# Fitting a helical minibinder to a cold-shock protein

The binder covers a patch of β-sheet on a cold-shock protein from Auritidibacter, where exposed aromatic rings lie among charged side chains and neighbouring loops.

Target sequence: MPTGKVKFYDAEKGFGFIRTDDGQDIHLPSSALPAEVNKVRAGTRVEFGLAESRRGPQALSVQFLEKTPSVVKNTRPHAHDMASVVDDLIRLLDHASTELRKGKYPSSHQAQRIAQVMRRVADDFDA

Starting binder, 68 residues: DEEMLQMMEEMLENMIRQMPGNPQFRRALRFLRVMRRRVGDSPRLQRRLIDMIIDMLGRIYEDLANAQ

Backbone model:
Amino acid sequence: MPTGKVKFYDAEKGFGFIRTDDGQDIHLPSSALPAEVNKVRAGTRVEFGLAESRRGPQALSVQFLEKTPSVVKNTRPHAHDMASVVDDLIRLLDHASTELRKGKYPSSHQAQRIAQVMRRVADDFDA
Amino acid sequence: DEEMLQMMEEMLENMIRQMPGNPQFRRALRFLRVMRRRVGDSPRLQRRLIDMIIDMLGRIYEDLANAQ
Repeated sequence: MPTGKVKFYDAEKGFGFIRTDDGQDIHLPSSALPAEVNKVRAGTRVEFGLAESRRGPQALSVQFLEKTPSVVKNTRPHAHDMASVVDDLIRLLDHASTELRKGKYPSSHQAQRIAQVMRRVADDFDA
Repeated sequence: DEEMLQMMEEMLENMIRQMPGNPQFRRALRFLRVMRRRVGDSPRLQRRLIDMIIDMLGRIYEDLANAQ
């Protein structure tokens, strides 16, 4: 199956383009993406089927070549944006530390949110 | 911005080579080149131009899907 990189994908318009490894540009309709995928970052490596027609080549059945949970999160934010996320995490952890010193764990919902943000930051640093 | 406009220009050139019988890609490239000179390095106008090109590409492919 051919491979390439997504050049862009516009979720509002419902299409994008893939640059194949051999240098062609291929139309990427929203119907070619896995269900529930709403965003694809430029530069994402993909494997796809190719349909040829008089209307031109189109991608089919796109699969991401990186691990699915980390692909959406592997786009490293700019340093300024990353600093904002880190600042938010610091505030969350500071509050949690204060409550723990009183002998109180965060609620299950708060703990899950903290864990989610921590995992997101870790993934962004590893990207 | 400037990098996205350059990428779009290159992409339209490739589409013209890949589908030479479709004049809509050539019209879109001509429009992009004319408007790039007019918007200069204004980030606001460049973003508007990017949106316009995306709309044009969407219409081109909608037309292709409707052509049997």

The target's Phe8, Phe15, Phe17 and His27 form the aromatic centre. The binder's first helix runs past target Lys7 and Asp25, while its third reaches from target Lys13 to Arg55. All structures and effects on binding here come from computation, with nothing measured experimentally.

## Variant 1

With tyrosine 61 to leucine and leucine 64 to methionine, the binder is predicted to come out ahead of the starting design. On the third helix, Leu61 keeps tyrosine's contacts with target Phe17 and His27 and adds Phe15 and Arg55. Met64 still rests against target Arg55, but the backbone hydrogen bond to that arginine passes from position 64 to 61. Neither mutation can be credited alone, and both carry forward.

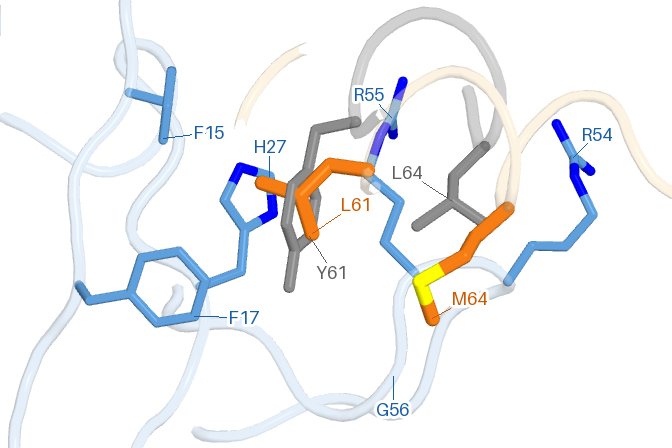
Tyrosine 61 to leucine and leucine 64 to methionine, old side chains gray and new orange, with target Phe15, Phe17, His27 and Arg55 in blue. These views use one predicted model apiece and draw its polar contacts as dashes; the discussion ignores those that don't recur across predictions.

## Variant 2

Against the best design so far, isoleucine 54 to valine roughly ties on predicted affinity. Both third-helix side chains touch target Phe8, Asp10, Lys13 and Phe15, so isoleucine's extra carbon seems dispensable. Ile54 stays.

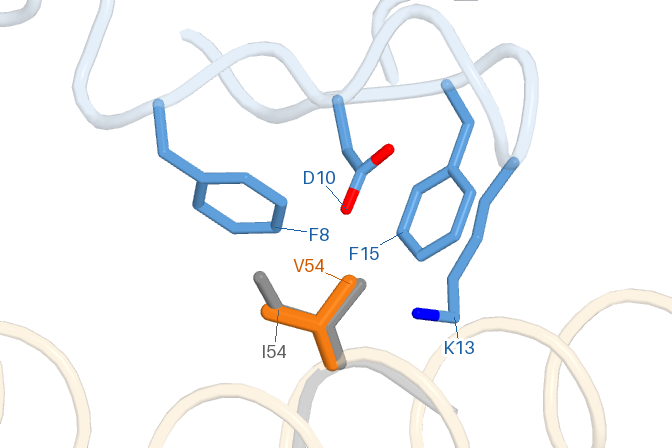
Isoleucine 54 to valine beside target Phe8, Asp10, Lys13 and Phe15.

## Variant 3

Given isoleucine 54 to leucine, modelled binding stays about level. Leu54 keeps target Phe8, Asp10 and Lys13 but misses Phe15. Elsewhere, binder Met11 gains target Lys7, while binder Asn14 and Leu57 lose target Gly23 and Phe8, respectively. These shifts may offset one another, and the mutation is not kept.

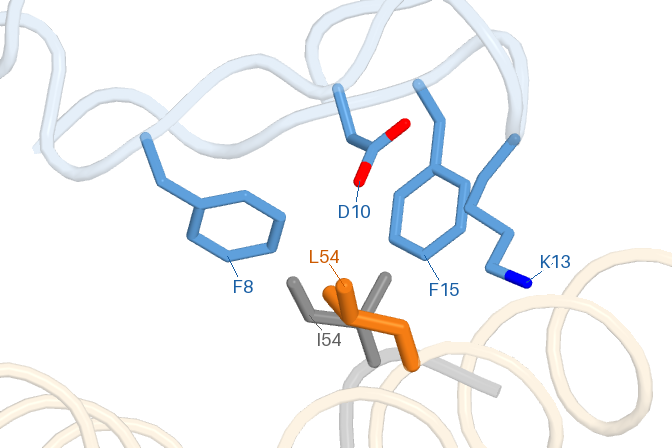
Isoleucine 54 to leucine beside target Phe8, Asp10, Lys13 and Phe15.

## Variant 4

Methionine 15 to leucine produces tighter predicted binding. This first-helix position still lies against target Phe17 and now also meets Asp25, as does binder Gln18 through added packing. Leucine has fewer rotatable bonds than methionine and may cost less to hold in place. Leu15 carries forward.

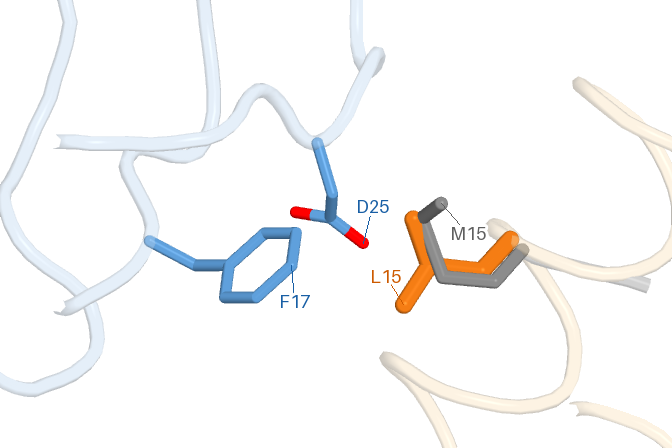
Methionine 15 to leucine with target Phe17 and Asp25.

## Variant 5

With methionine 11 to leucine, binding appears enhanced in the model. One helical turn from position 15, Leu11 retains target Phe8, Phe17 and Asp25 and adds Lys7, while binder Met8 gains target Phe8. The branched side chain probably seats the helix more snugly on the rings. Leu11 is kept.

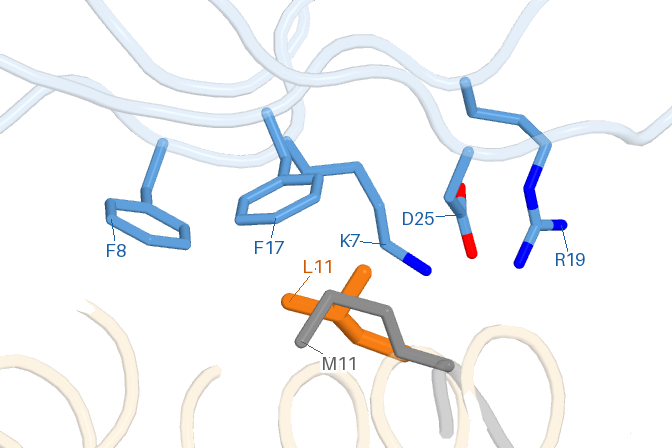
Methionine 11 to leucine among target Lys7, Phe8, Phe17 and Asp25.

## Variant 6

If isoleucine 54 to valine is paired with arginine 59 to glutamine, the binder is expected to come out about level with the best design so far. Val54 preserves isoleucine's contacts, and neither residue at third-helix position 59 steadily engages the target. Neither mutation is kept.

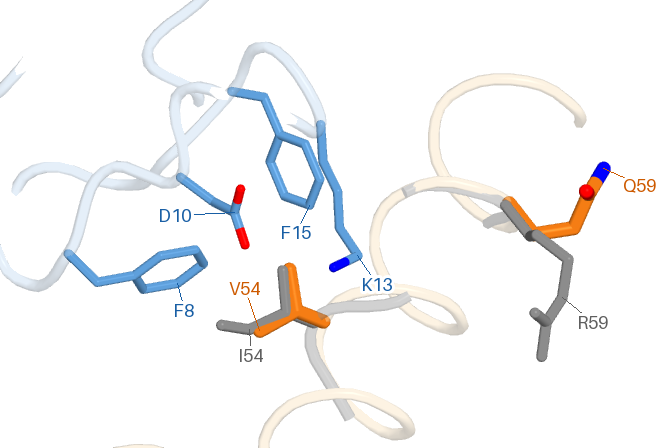
Isoleucine 54 to valine and arginine 59 to glutamine, with target Phe8, Asp10, Lys13 and Phe15.

## Variant 7

The variant combining methionine 7 to histidine, methionine 19 to alanine and glutamate 62 to lysine loses on predicted affinity against the best design so far. First-helix His7 keeps target Lys7 but gives up Phe8, loop residue Ala19 loses a faint touch on target Gly56, and third-helix Lys62 forfeits the salt bridge to target Arg55. A new bridge from binder Glu10 to target Lys7 apparently cannot compensate. The individual effects are unresolved, and all three mutations are dropped.

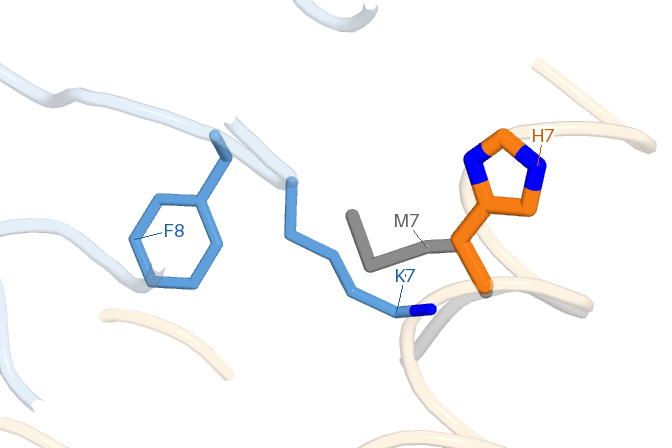
Methionine 7 to histidine near target Lys7 and Phe8.

## Variant 8

Given aspartate 1 to serine, glutamate 10 to aspartate and isoleucine 54 to valine, computed binding rises. Binder position 1 has no lasting target contact either way. Binder Asp10 grazes target Lys7 and Arg19 but no longer Asp25, and Val54 keeps the same partners. Less repulsion from target Asp25 is conceivable, but the contacts do not clearly explain the gain, and valine alone was neutral earlier. All three carry forward.

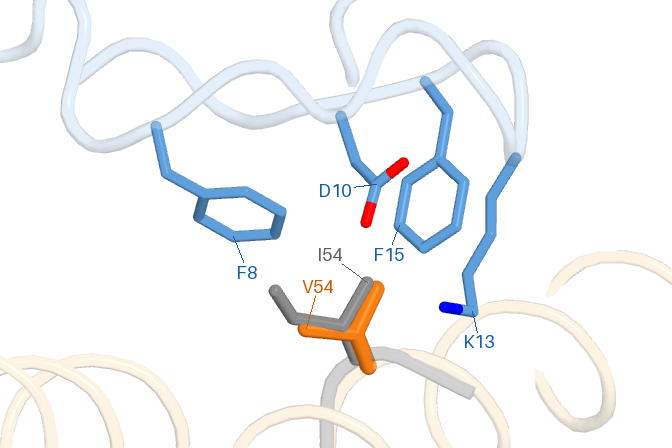
Isoleucine 54 to valine against target Phe8, Asp10, Lys13 and Phe15.

## Variant 9

Leucine 61 to phenylalanine produces weaker predicted binding. The ring keeps target Phe17, His27 and Arg55, with a backbone hydrogen bond added to the arginine, but misses Phe15, as tyrosine did. Binder Leu11 also loses target Lys7 and Phe8, suggesting that bulk here unsettles the first helix. Leu61 stays.

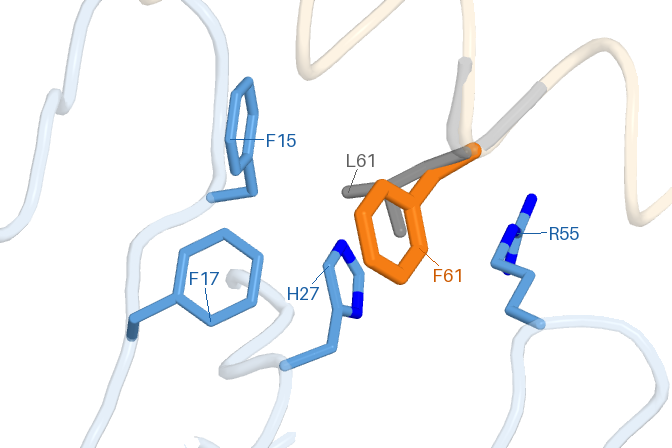
Leucine 61 to phenylalanine with target Phe15, Phe17, His27 and Arg55.

## Variant 10

With glycine 58 to phenylalanine, modelled binding appears greatly diminished. Glycine only brushes target Phe15, whereas the ring presses against Lys13 and Phe15. Binder Asp51 loses its salt bridge to target Lys13, along with an unfavourable approach to target Asp10, and binder Met7 loses target Phe8. The third helix probably lies too close here to accommodate a ring. Gly58 stays.

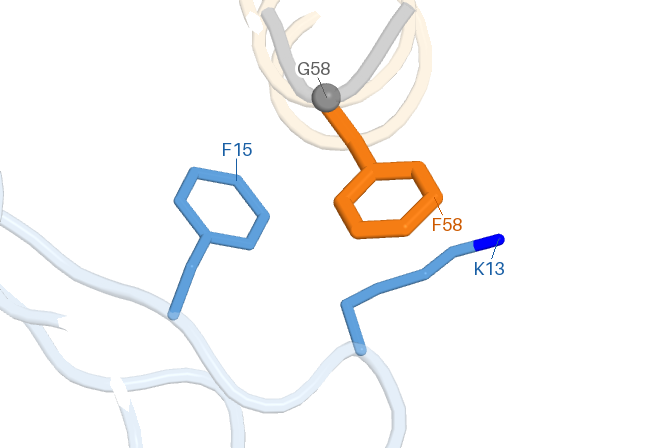
Glycine 58 to phenylalanine beside target Lys13 and Phe15.

## Variant 11

If glutamine 18 to aspartate is introduced, the binder is predicted to fall behind the best design so far. First-helix Gln18 leans on target Gln24 and hydrogen-bonds to the Asp25 backbone. Aspartate, shorter and lacking an amide donor, only skims target Gln24. Gln18 stays.

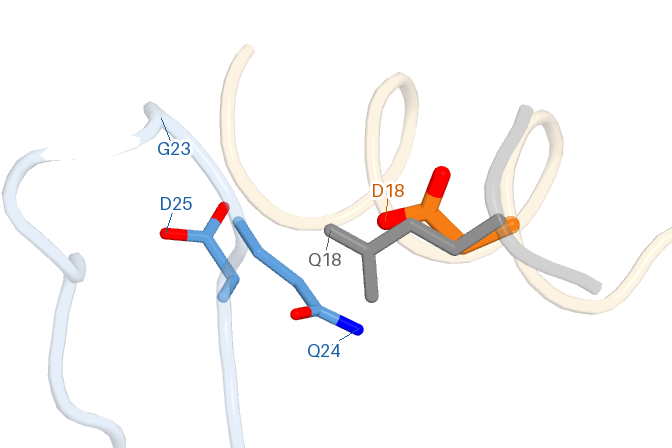
Glutamine 18 to aspartate near target Gly23, Gln24 and Asp25.

## Variant 12

The variant with aspartate 10 to asparagine, asparagine 14 to lysine and leucine 15 to methionine loses heavily on predicted affinity. It cannot be placed reliably on the target, so its contacts are unknown. Replacing Asn14, which hydrogen-bonds to target Asp25 and the Gly23 backbone, is one plausible cause, but Met15 also reverses an earlier gain. None is kept.

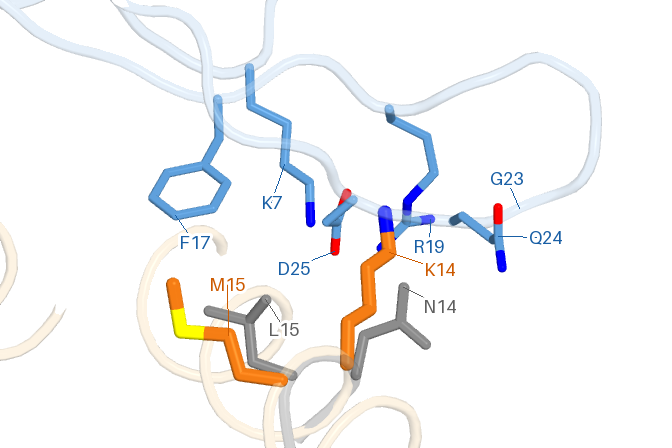
Asparagine 14 to lysine and leucine 15 to methionine, laid onto the earlier design's pose, with target Phe17, Gly23 and Asp25.

## Variant 13

Given asparagine 14 to glutamate, predicted binding drops sharply. Again no dependable bound arrangement emerges. Glutamate cannot donate asparagine's hydrogen bonds and would bring negative charge near target Asp25, which likely explains the loss. Asn14 stays.

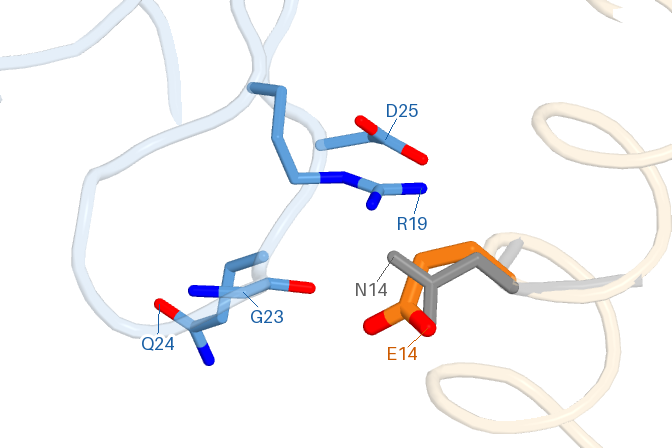
Asparagine 14 to glutamate, laid onto the earlier design's pose, near target Arg19, Gly23, Gln24 and Asp25.

## Variant 14

Together, leucine 57 to phenylalanine and leucine 61 to phenylalanine produce much weaker computed binding. Phe57 trades target Phe8 for Phe17 while keeping Phe15, and Phe61 again misses target Phe15. Binder Leu11 and Val54 both lose target Phe8, and Leu11 also leaves target Lys7. The two rings probably crowd the centre, and both are dropped.

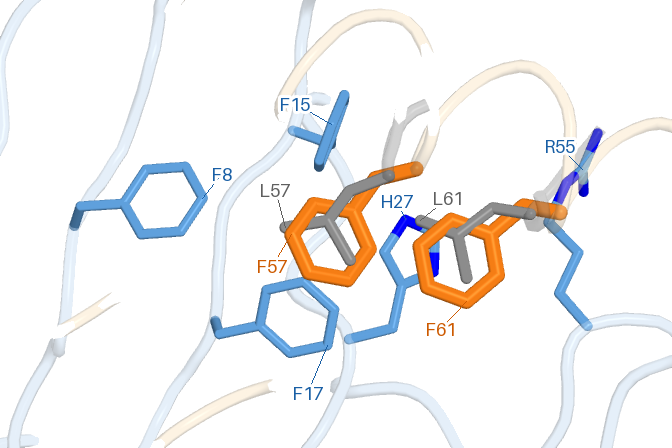
Leucines 57 and 61 to phenylalanine among target Phe8, Phe15, Phe17, His27 and Arg55.

## Variant 15

With leucine 57 to serine, binding appears diminished in the model. Leucine spans target Phe8 and Phe15, but small, polar serine reaches only Phe15, presumably leaving hydrophobic surface uncovered. Binder Asp55 also loses its salt bridge to target Lys13. Leu57 stays.

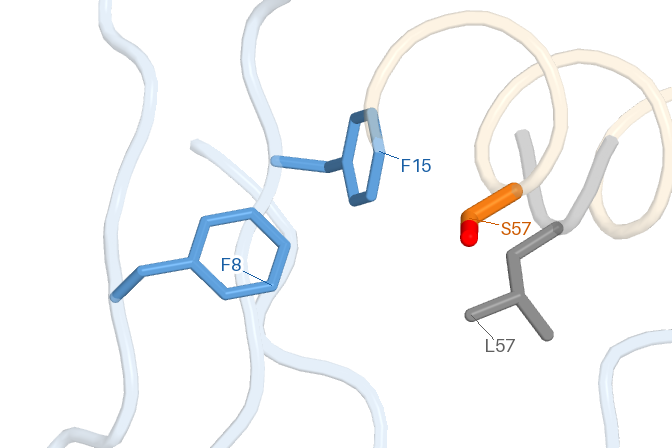
Leucine 57 to serine with target Phe8 and Phe15.

## Variant 16

If valine 54 to leucine accompanies methionine 64 to serine, the binder is expected to trail the best design so far. Leu54 again misses target Phe15, and Ser64 lets go of target Arg55. Binder Met4 gains target Phe8, while binder Asp55 loses packing against target Lys13. Leu54 was tolerated earlier, which casts suspicion on Ser64 without isolating it. Neither is kept.

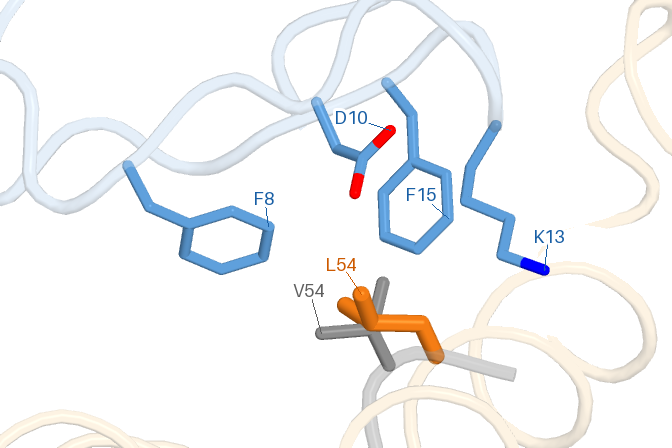
Valine 54 to leucine beside target Phe8, Asp10, Lys13 and Phe15.

## What this target wants

Variant 8 is the best overall, with a confidently modelled interface and far better predicted binding than the start.

Final binder: SEEMLQMMEDLLENLIRQMPGNPQFRRALRFLRVMRRRVGDSPRLQRRLIDMIVDMLGRILEDMANAQ

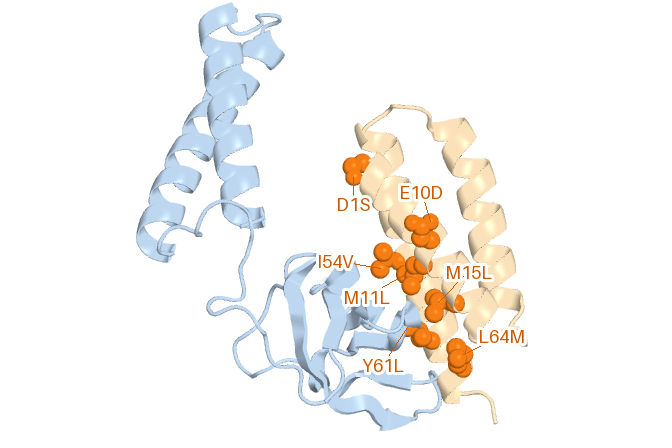
The final complex, target pale blue and binder pale orange, with side chains that differ from the start as orange spheres.

Over the target's aromatic centre, the predictions favor medium-sized aliphatic side chains: leucine at binder positions 11, 15, 57 and 61, and valine or isoleucine at 54. They favor keeping glycine at 58, and disfavor phenylalanine at 58, at 61, or at 57 and 61 together, as well as serine at 57.

Along target Gly23 to Asp25, they favor neutral amides that can donate hydrogen bonds, supplied by binder Asn14 and Gln18. The acidic replacements tried at both positions fare worse, especially at 14.

At the basic rim, the favored design pairs binder Asp51 and Asp55 with target Lys13, and sets binder Glu62 and Met64 against target Arg55. These contributions are not isolated, but the predictions support keeping complementary charges and hydrophobic cover there.